# Editing a nanobody against the thioesterase YigI

The target was the bacterial medium/long-chain acyl-CoA thioesterase YigI: MSLTDDFKWVMNAPFLKLLGLEAVGVESGKVVSRLTVREDHHQQNGYVHAGVVGTMADHTAGAASATVMAEGFMPLTIEFKVNLLRPAVGRALVCEAKVLKAGKAVTVAESEVFAEDDNGEHKLVAKATVTLAVVPRR

The starting nanobody, numbered sequentially rather than by an antibody scheme, was: QVQLQESGGGLVQAGGSLRLSCAVSGITVDDINSYWYRQAPGKQRELVAIILRLGFTLYADSAKGRFTISRDNTKNTVYLQMDNLKPEDTAVYYCNAQRGLDDYWGQGTQVTVSS

Here is the predicted structure of the unmutated complex.
């Protein structure tokens, strides 16, 4: 049904505005995000920096987790592991995240990050598993 | 073995409609990201539409409002409904599927829109 205030809070983070990360699809337990690649996202060799990819994977999973949490609760990342499977090269990144397990204290989610080339072709560049605490929002 | 087979192309007058089908075998359509691309003579292949494994749809600007991607899990098929067709839509249309690192392509189906 409707997005909660907790989801809107998660997506309103200043760091996401810095990166240009936006949600482009939201359903209960599922979020798709997109980031248009800019020059200042690159590392020294011209690939999108692993930190950008990692932030995208973590935050999109957190956003997906927020959609299944009770009102007044927020996700707080405990840990995540990102496997960087290909160099991230392209005009945009797209991340698909879904909740795997929504527990009372802990939610587990996964993310897959794709790079989109100039022709619109997608290549999987990263996969992450994210563990999030379910904590009250102040 | 995973195979993708496109069908539904043909000749149509401007303003008309076509529905392309991509029959998928060897995997289920809800386990893959599915894409439609097109390539006109002398041009690079370009994205038209995406239906993600999780069910979300995304469209290229040229397709928005005119084309609709969908899938039918019972028939294990991905569709592209193309409405209000224009001569600029003339191209070979390709179905593409991705599962993890694996990438699968169909053979293409010709769409020709006469003015």
């Amino acid at each position: 049904m409707s997005l909660t205030d907790d989801f809107k809070w998660v997506m309103n983070a200043p760091f996401l505005k810095l990166l240009g990360l936006e949600a482009v699809g939201v359903e209960s337990g599922k979020v798709v995000s997109r980031l248009t690649v800019r020059e200042d996202h690159h590392q020294q060799n011209g690939y999108v920096h692993a930190g950008v990819v990692g932030t995208m994977a973590d935050h999109t999973a957190g956003a997906a987790s927020a959609t299944v949490m009770a009102e007044g609760f927020m996700p707080l990342t405990i840990e995540f592991k990102v496997n960087l499977l290909r160099p991230a090269v392209g005009r945009a990144l797209v991340c698909e995240a879904k909740v795997l397990k929504a527990g009372k204290a802990v939610t587990v989610a996964e993310s897959e990050v794709f790079a989109e080339d100039d022709n619109g072709e997608h290549k999987l560049v990263a996969k992450a598993t994210v563990t999030l605490a379910v904590v009250p929002r102040r | 073995q995973v195979q993708l087979q496109e069908s539904g192309g043909g000749l149509v007058q401007a303003g008309g409609s076509l529905r392309l089908s991509c029959a998928v075998s060897g995997i289920t359509v809800d386990d893959i990201n599915s894409y439609w691309y097109r390539q006109a003579p002398g041009k690079q292949r370009e994205l038209v539409a995406i239906i993600l494994r999780l069910g979300f749809t995304l469209y290229a600007d040229s397709a928005k409002g005119r084309f609709t991607i969908s899938r039918d899990n019972t028939k294990n098929t991905v569709y592209l409904q193309m409405d209000n067709l224009k001569p600029e839509d003339t191209a070979v249309y390709y179905c593409n599927a991705q599962r993890g690192l694996d990438d699968y392509w169909g053979q293409g189906t010709q769409v020709t829109v006469s003015s």

All structures here were computed, so every effect on binding is a prediction and not a measurement.

## 1. Phenylalanine 56 to proline, aspartate 103 to asparagine

Under these edits, the binder's predicted affinity moved sharply downward. In CDR2, Phe56 had lain against the target's Gly25, Val26, Glu27, Lys30 and Val32, while Asp103 in CDR3 had formed a salt bridge with target Lys123. The mutant could not be placed reliably on the target. Losing the aromatic face, losing the charge or constraining the backbone could each have hurt.

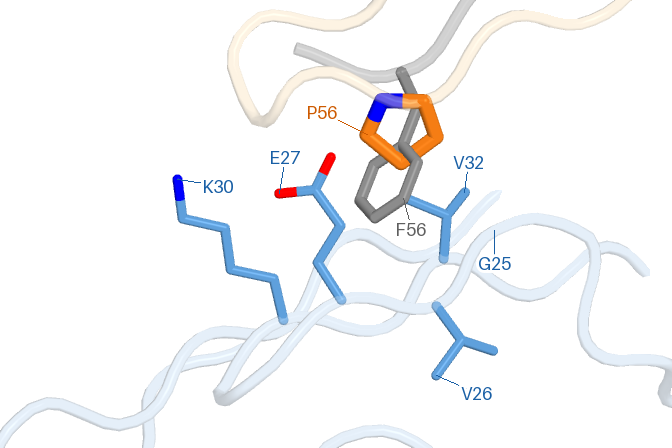
Phenylalanine 56 to proline, with the old side chain in gray, the new one in orange and target residues, including Val26 and Val32, in blue. These views use one predicted model apiece and draw its polar contacts as dashes; only those that persist from model to model count as bonds in the text.

## 2. Arginine 53 to proline, leucine 54 to lysine

In this CDR2 mutant, predicted target binding was greatly diminished. Arg53 had paired with the target's Glu110 and Glu112, and Leu54 had rested on target Lys30, Glu96 and Lys98. No dependable complex emerged. Proline cannot form salt bridges, and a new lysine between target lysines may have been repelled. The starting design stayed in place.

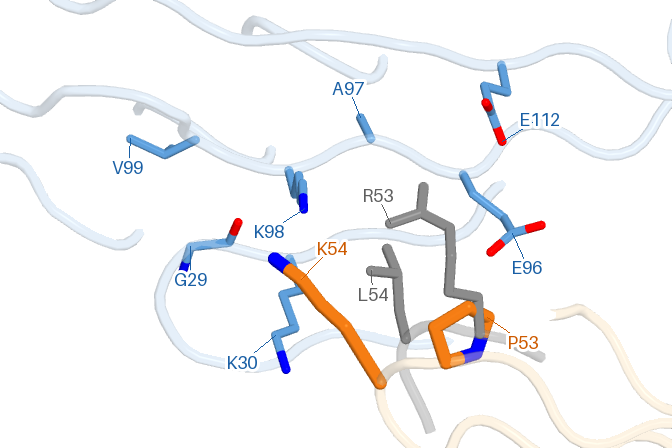
Arginine 53 to proline and leucine 54 to lysine, overlaid on the earlier pose near target Lys30, Glu96, Lys98 and Glu112.

## 3. Leucine 52 to phenylalanine, arginine 53 to lysine

Relative to the best design so far, these CDR2 edits were predicted to strongly favor complex formation, and both were carried forward. Phe52 kept leucine's contacts with target Val32 and Glu96 and also reached Val94. Lys53 retained the salt bridge to target Glu112, lost the one to Glu110 and avoided arginine's close approach to the positive Lys98. The binder's Phe56 also picked up target Val31. Fuller hydrophobic packing and less repulsion were both plausible causes.

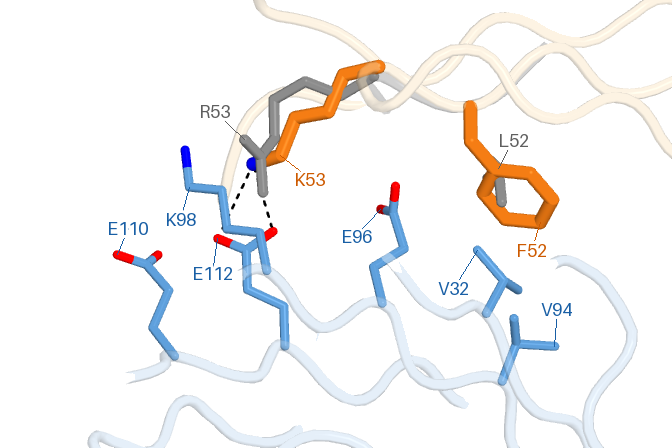
Leucine 52 to phenylalanine and arginine 53 to lysine, with target Val32, Val94, Lys98 and Glu112.

## 4. Asparagine 33 to arginine, leucine 54 to tyrosine

Given these edits, the binder was expected to bind far worse. In CDR1, Asn33 had hydrogen-bonded to target Glu96, whereas Arg33 leaned on target Phe114 and bonded to His122. Tyr54 preserved leucine's packing and added hydrogen bonds to target Glu110 and, through backbone atoms, to Lys30 and Glu96. These added contacts did not explain the loss.

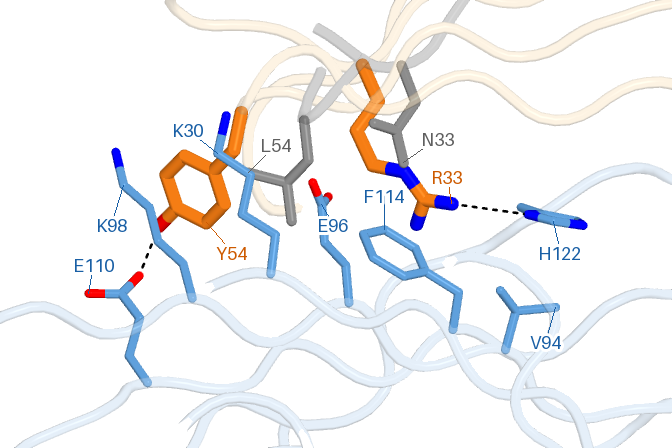
Asparagine 33 to arginine and leucine 54 to tyrosine, with target Lys30, Glu96, Glu110, Phe114 and His122.

## 5. Lysine 53 to tyrosine, leucine 54 to glutamate

With this pair, computed affinity fell steeply, and the binder's position became uncertain. Tyrosine could not replace the salt bridge from Lys53 to target Glu112. Glutamate might seem suited to the target's Lys30 and Lys98, but Leu54 had also touched the acidic Glu96 there, so repulsion was possible.

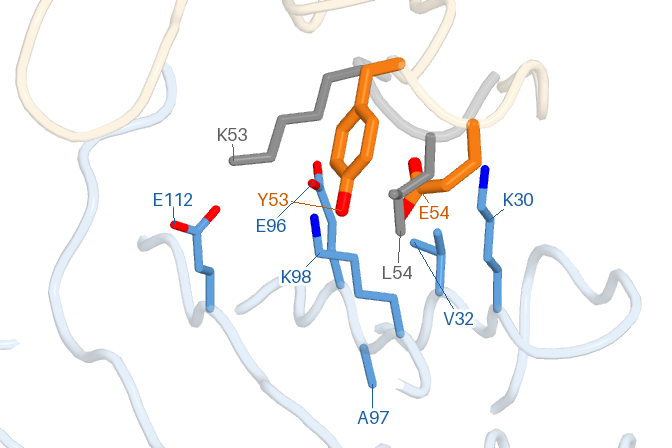
Lysine 53 to tyrosine and leucine 54 to glutamate, with target Lys30, Glu96, Lys98 and Glu112.

## 6. Asparagine 33 to isoleucine, glycine 100 to valine

This mutant's modelled binding was much diminished, with no trustworthy arrangement to inspect. Isoleucine lacks the amide that had suited Asn33 to hydrogen bonding with target Glu96. Gly100 had only grazed target Leu124, but a branched valine may have restricted the shape of CDR3. Neither edit was kept.

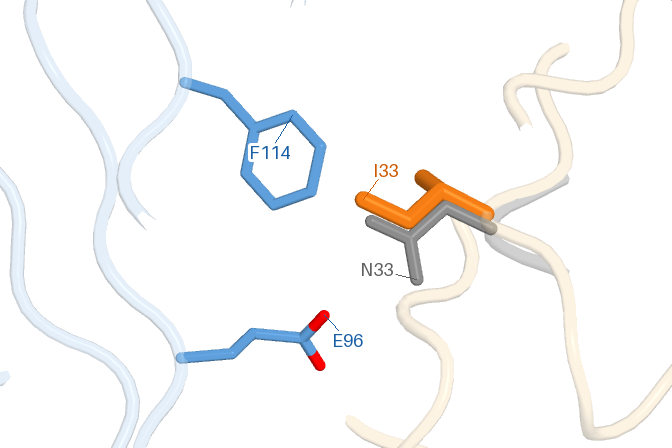
Asparagine 33 to isoleucine, with target Glu96 and Phe114.

## 7. Aspartate 103 to serine

Compared with the best design so far, this CDR3 edit was predicted to favor complex formation, and it was kept. Although Asp103 had paired with target Lys123 in the starting design, it had no persistent target contact by this stage, and Ser103 made none either. The contacts therefore left the gain unexplained.

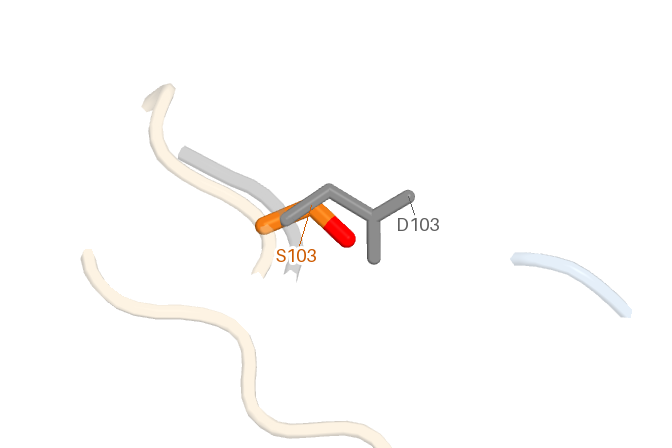
Aspartate 103 to serine, with no target residue near enough to draw.

## 8. Tyrosine 35 to threonine

With this CDR1 edit, the binder was expected to bind much worse. Tyr35 had both packed against and hydrogen-bonded to target His122, and threonine, presumably too short, made no lasting contact. The binder's Leu47 and Gln98 also lost hydrogen bonds to the target backbone at Asn119 and His122, respectively, although Gln98 gained contact with target Phe114. Tyrosine may thus have helped seat its neighbors.

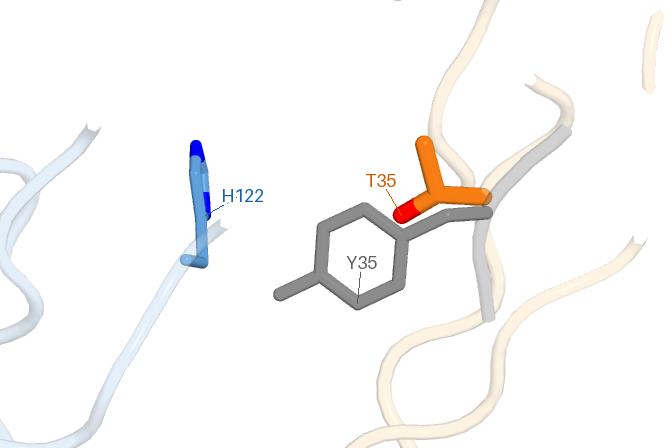
Tyrosine 35 to threonine, beside target His122.

## 9. Isoleucine 50 to tyrosine

Under this CDR2 edit, predicted affinity moved far downward. Ile50 had only brushed target His122. Tyr50 pressed against it and hydrogen-bonded to target Arg34, while the binder's Leu101 gained packing on target Arg86. The contacts alone gave no reason for the drop, though the larger ring may have been hard to accommodate.

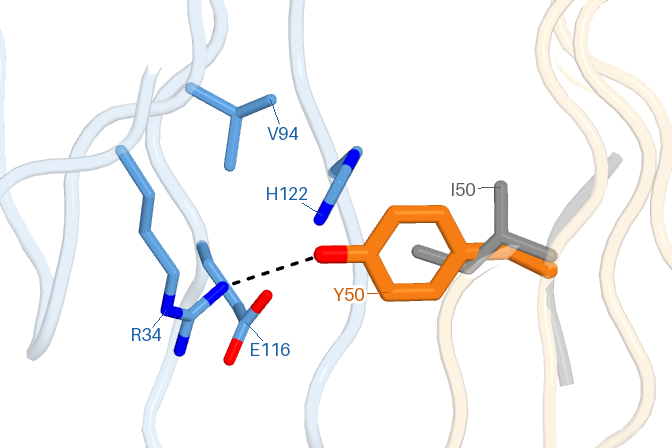
Isoleucine 50 to tyrosine, with target Arg34, Val94, Glu116 and His122.

## 10. Phenylalanine 56 to tryptophan

For this mutant, computed target binding was greatly reduced. Trp56 still covered the target's Gly25, Val26, Glu27 and Val32 but lost phenylalanine's contacts with Lys30 and Val31. The larger ring system apparently fitted these strands less well, which suggested that shape mattered as well as aromatic character.

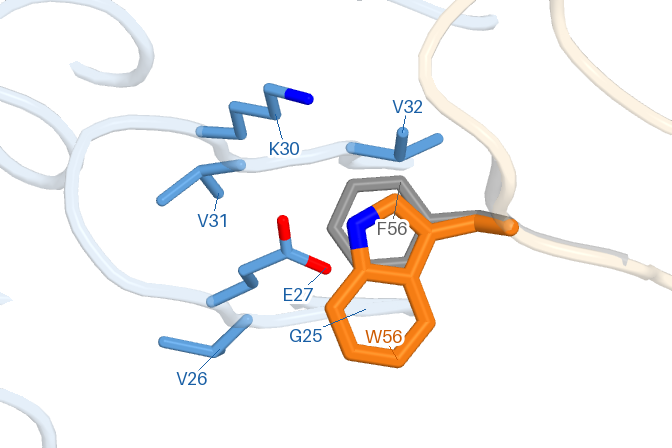
Phenylalanine 56 to tryptophan, with target Gly25 through Glu27 and Lys30 through Val32.

## 11. Tyrosine 35 to phenylalanine, phenylalanine 52 to isoleucine

Relative to the best design so far, these edits were predicted to strongly disfavor complex formation, and no convincing binding geometry was found. Phe35 lacked the hydroxyl that could hydrogen-bond to target His122. Ile52 lacked the ring that had spanned target Val32, Val94 and Glu96. Either loss could have been responsible.

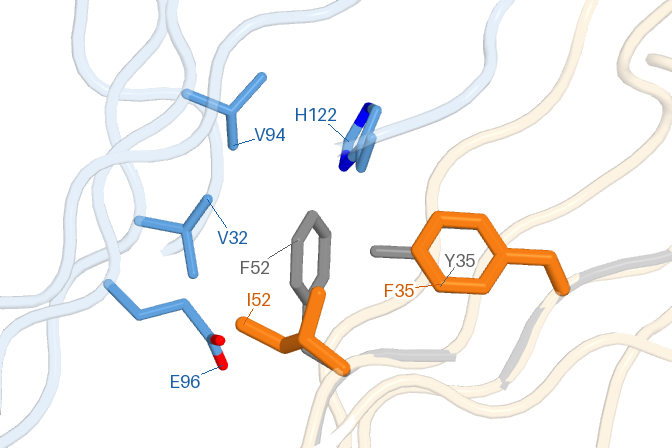
Tyrosine 35 to phenylalanine and phenylalanine 52 to isoleucine, overlaid on the earlier pose with target Val32, Val94, Glu96 and His122.

## 12. Leucine 58 to tyrosine, glutamine 98 to leucine

Given these edits, the binder was expected to bind better, and both were carried forward. In CDR2, Tyr58 kept leucine's contact with target Val24 and added packing and a hydrogen bond with Arg34. In CDR3, Leu98 traded glutamine's hydrogen bond to the backbone of target His122 for packing against Phe114 and His122, whose rings suit a nonpolar neighbor. This mutant alone could not show which edit mattered more.

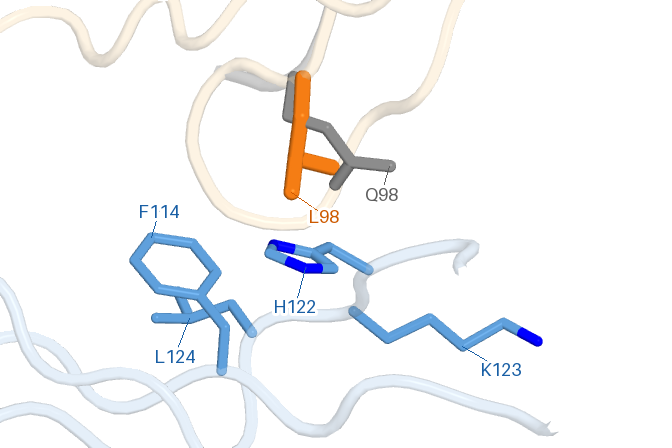
Glutamine 98 to leucine, with target Phe114, His122, Lys123 and Leu124.

## 13. Leucine 98 to isoleucine

Under this edit, predicted affinity hardly moved, and Leu98 was retained. Isoleucine stayed against target His122 but no longer reached Phe114. That contact therefore seemed dispensable, at least with an aliphatic side chain of the same size in place.

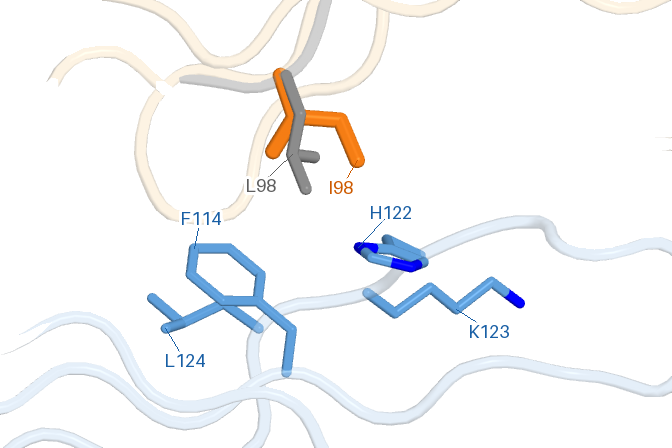
Leucine 98 to isoleucine, near target Phe114 and His122.

## 14. Phenylalanine 52 to histidine, leucine 101 to proline

In this mutant, modelled binding was severely diminished, and the complex was too uncertain to interpret. Histidine put a smaller, polar ring where Phe52 had covered target Val32 and Val94. Proline removed the CDR3 leucine that had nestled against target Leu85 and Leu124. Hydrophobic packing may have suffered at either site.

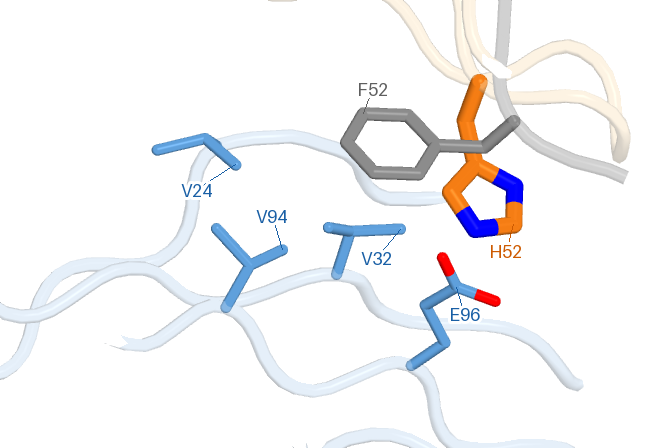
Phenylalanine 52 to histidine, with target Val24, Val32, Val94 and Glu96.

## 15. Tyrosine 35 to arginine, leucine 54 to arginine

Against the best design so far, this pair was computed to heavily disfavor complex formation and yielded no reliable placement. Arg35 removed the ring that had rested on target His122. Arg54 brought positive charge to where leucine had touched target Lys30 and Lys98, possibly outweighing any attraction to Glu96.

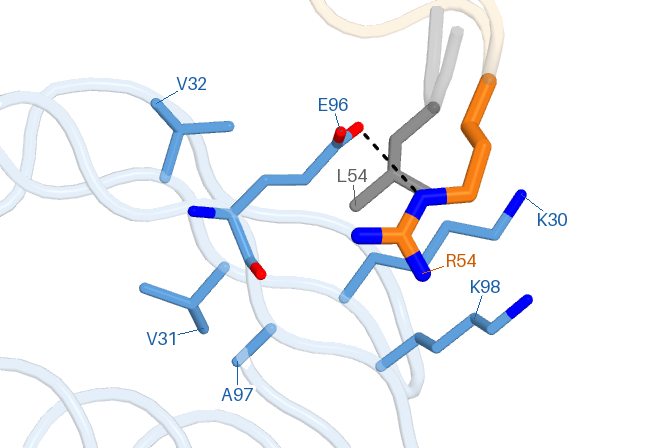
Leucine 54 to arginine, with target Lys30, Glu96 and Lys98.

## 16. Asparagine 33 to arginine

Given this edit alone, the binder was expected to bind far worse. Arg33 replaced asparagine's hydrogen bond to target Glu96 with a salt bridge and also reached Phe114 and His122. The binder's Lys53 and Leu54 gained backbone hydrogen bonds with target Glu96, but Lys53 lost its bridge to target Glu112, and Tyr58 lost its hydrogen bond to target Arg34. Arginine may have been too bulky for this spot, both here and in mutant 4.

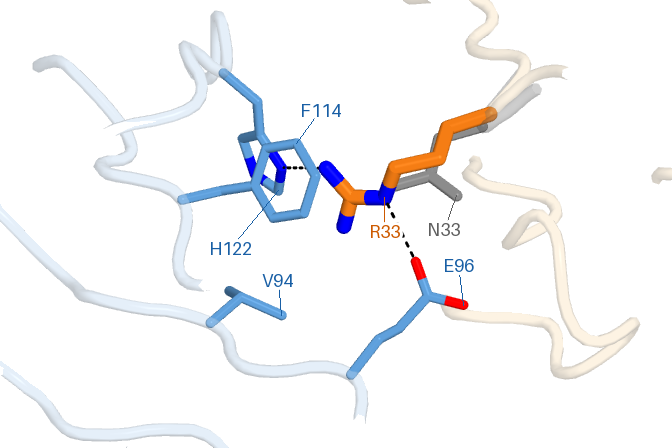
Asparagine 33 to arginine, with target Val94, Glu96, Phe114 and His122.

## 17. Tyrosine 58 to arginine

With this edit, computed affinity stayed about level, and Tyr58 was retained. Arginine gave up tyrosine's contacts with target Val24 and Arg34 and placed a like charge near the latter. The binder's Phe56 also lost target Val31. The contacts did not explain this tolerance, which hinted, without proving it, that Leu98 had supplied the gain in mutant 12.

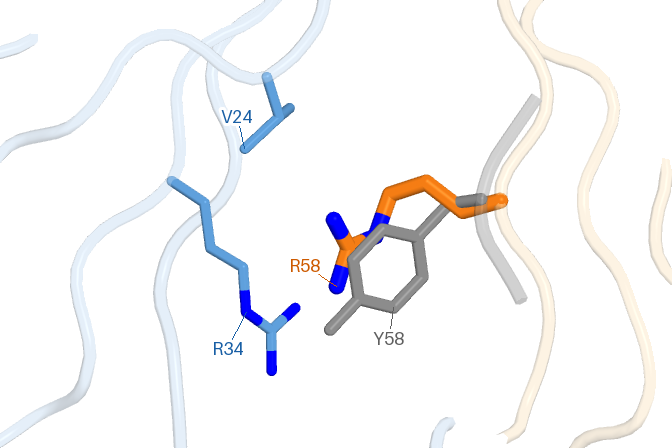
Tyrosine 58 to arginine, with target Val24 and Arg34.

## 18. Lysine 53 to arginine, leucine 98 to phenylalanine

This mutant's predicted binding was sharply diminished, and no credible complex resulted. Lys53 had paired with target Glu112, and arginine may have restored the earlier repulsion from target Lys98. The binder's Phe98 may also have been too large for the space leucine had filled beside target Phe114 and His122. Neither edit was kept.

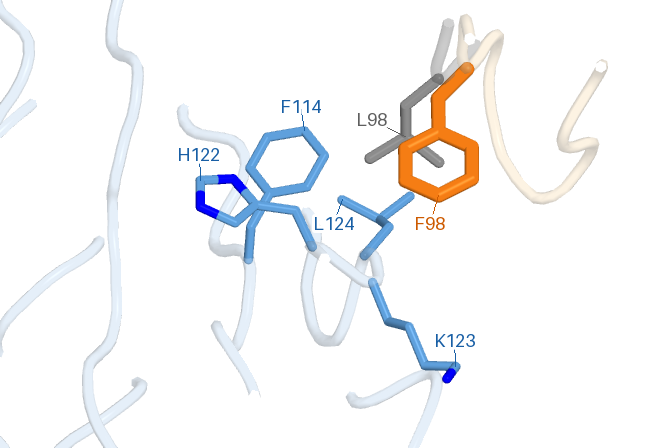
Leucine 98 to phenylalanine, with target Phe114, His122, Lys123 and Leu124.

## The best design and what the predictions favored

Mutant 12 was the best overall and was predicted to bind far better than the start. It carried Phe52, Lys53, Tyr58, Leu98 and Ser103: QVQLQESGGGLVQAGGSLRLSCAVSGITVDDINSYWYRQAPGKQRELVAIIFKLGFTYYADSAKGRFTISRDNTKNTVYLQMDNLKPEDTAVYYCNALRGLDSYWGQGTQVTVSS

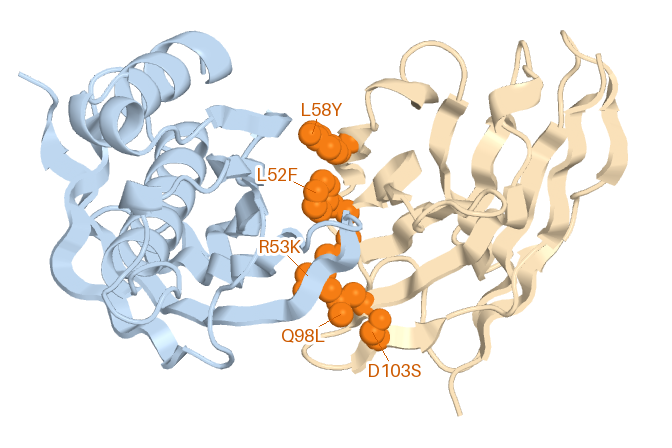
The whole final complex, with the target in pale blue, the binder in pale orange and side chains that differ from the start as orange spheres.

On the target's strands, the predictions favored a largely hydrophobic CDR2, with Phe52 over target Val32 and Val94, Phe56 across the Gly25 to Val32 segment, and an uncharged Leu54 amid the mixed charges of target Lys30, Glu96 and Lys98. Alongside these, they favored lysine at binder position 53 for target Glu112 and a small, polar Asn33 for target Glu96.

Around target His122, they favored tyrosine at binder position 35 and leucine or isoleucine at 98. Serine was preferred to aspartate at 103, while 58 accepted tyrosine or arginine. The binder's Leu101 covered target Leu85 and Leu124. Framework residues Tyr37, Arg45, Leu47 and Trp105 held the target's Asn119 to Glu121 stretch but were never varied.

The predictions argued against shrinking Tyr35 to threonine and against adding bulk through arginine at 33, tyrosine at 50 or tryptophan at 56, even where new contacts appeared. Prolines in the binding loops and charges at 54 also looked unfavorable, though these were only tried alongside other edits.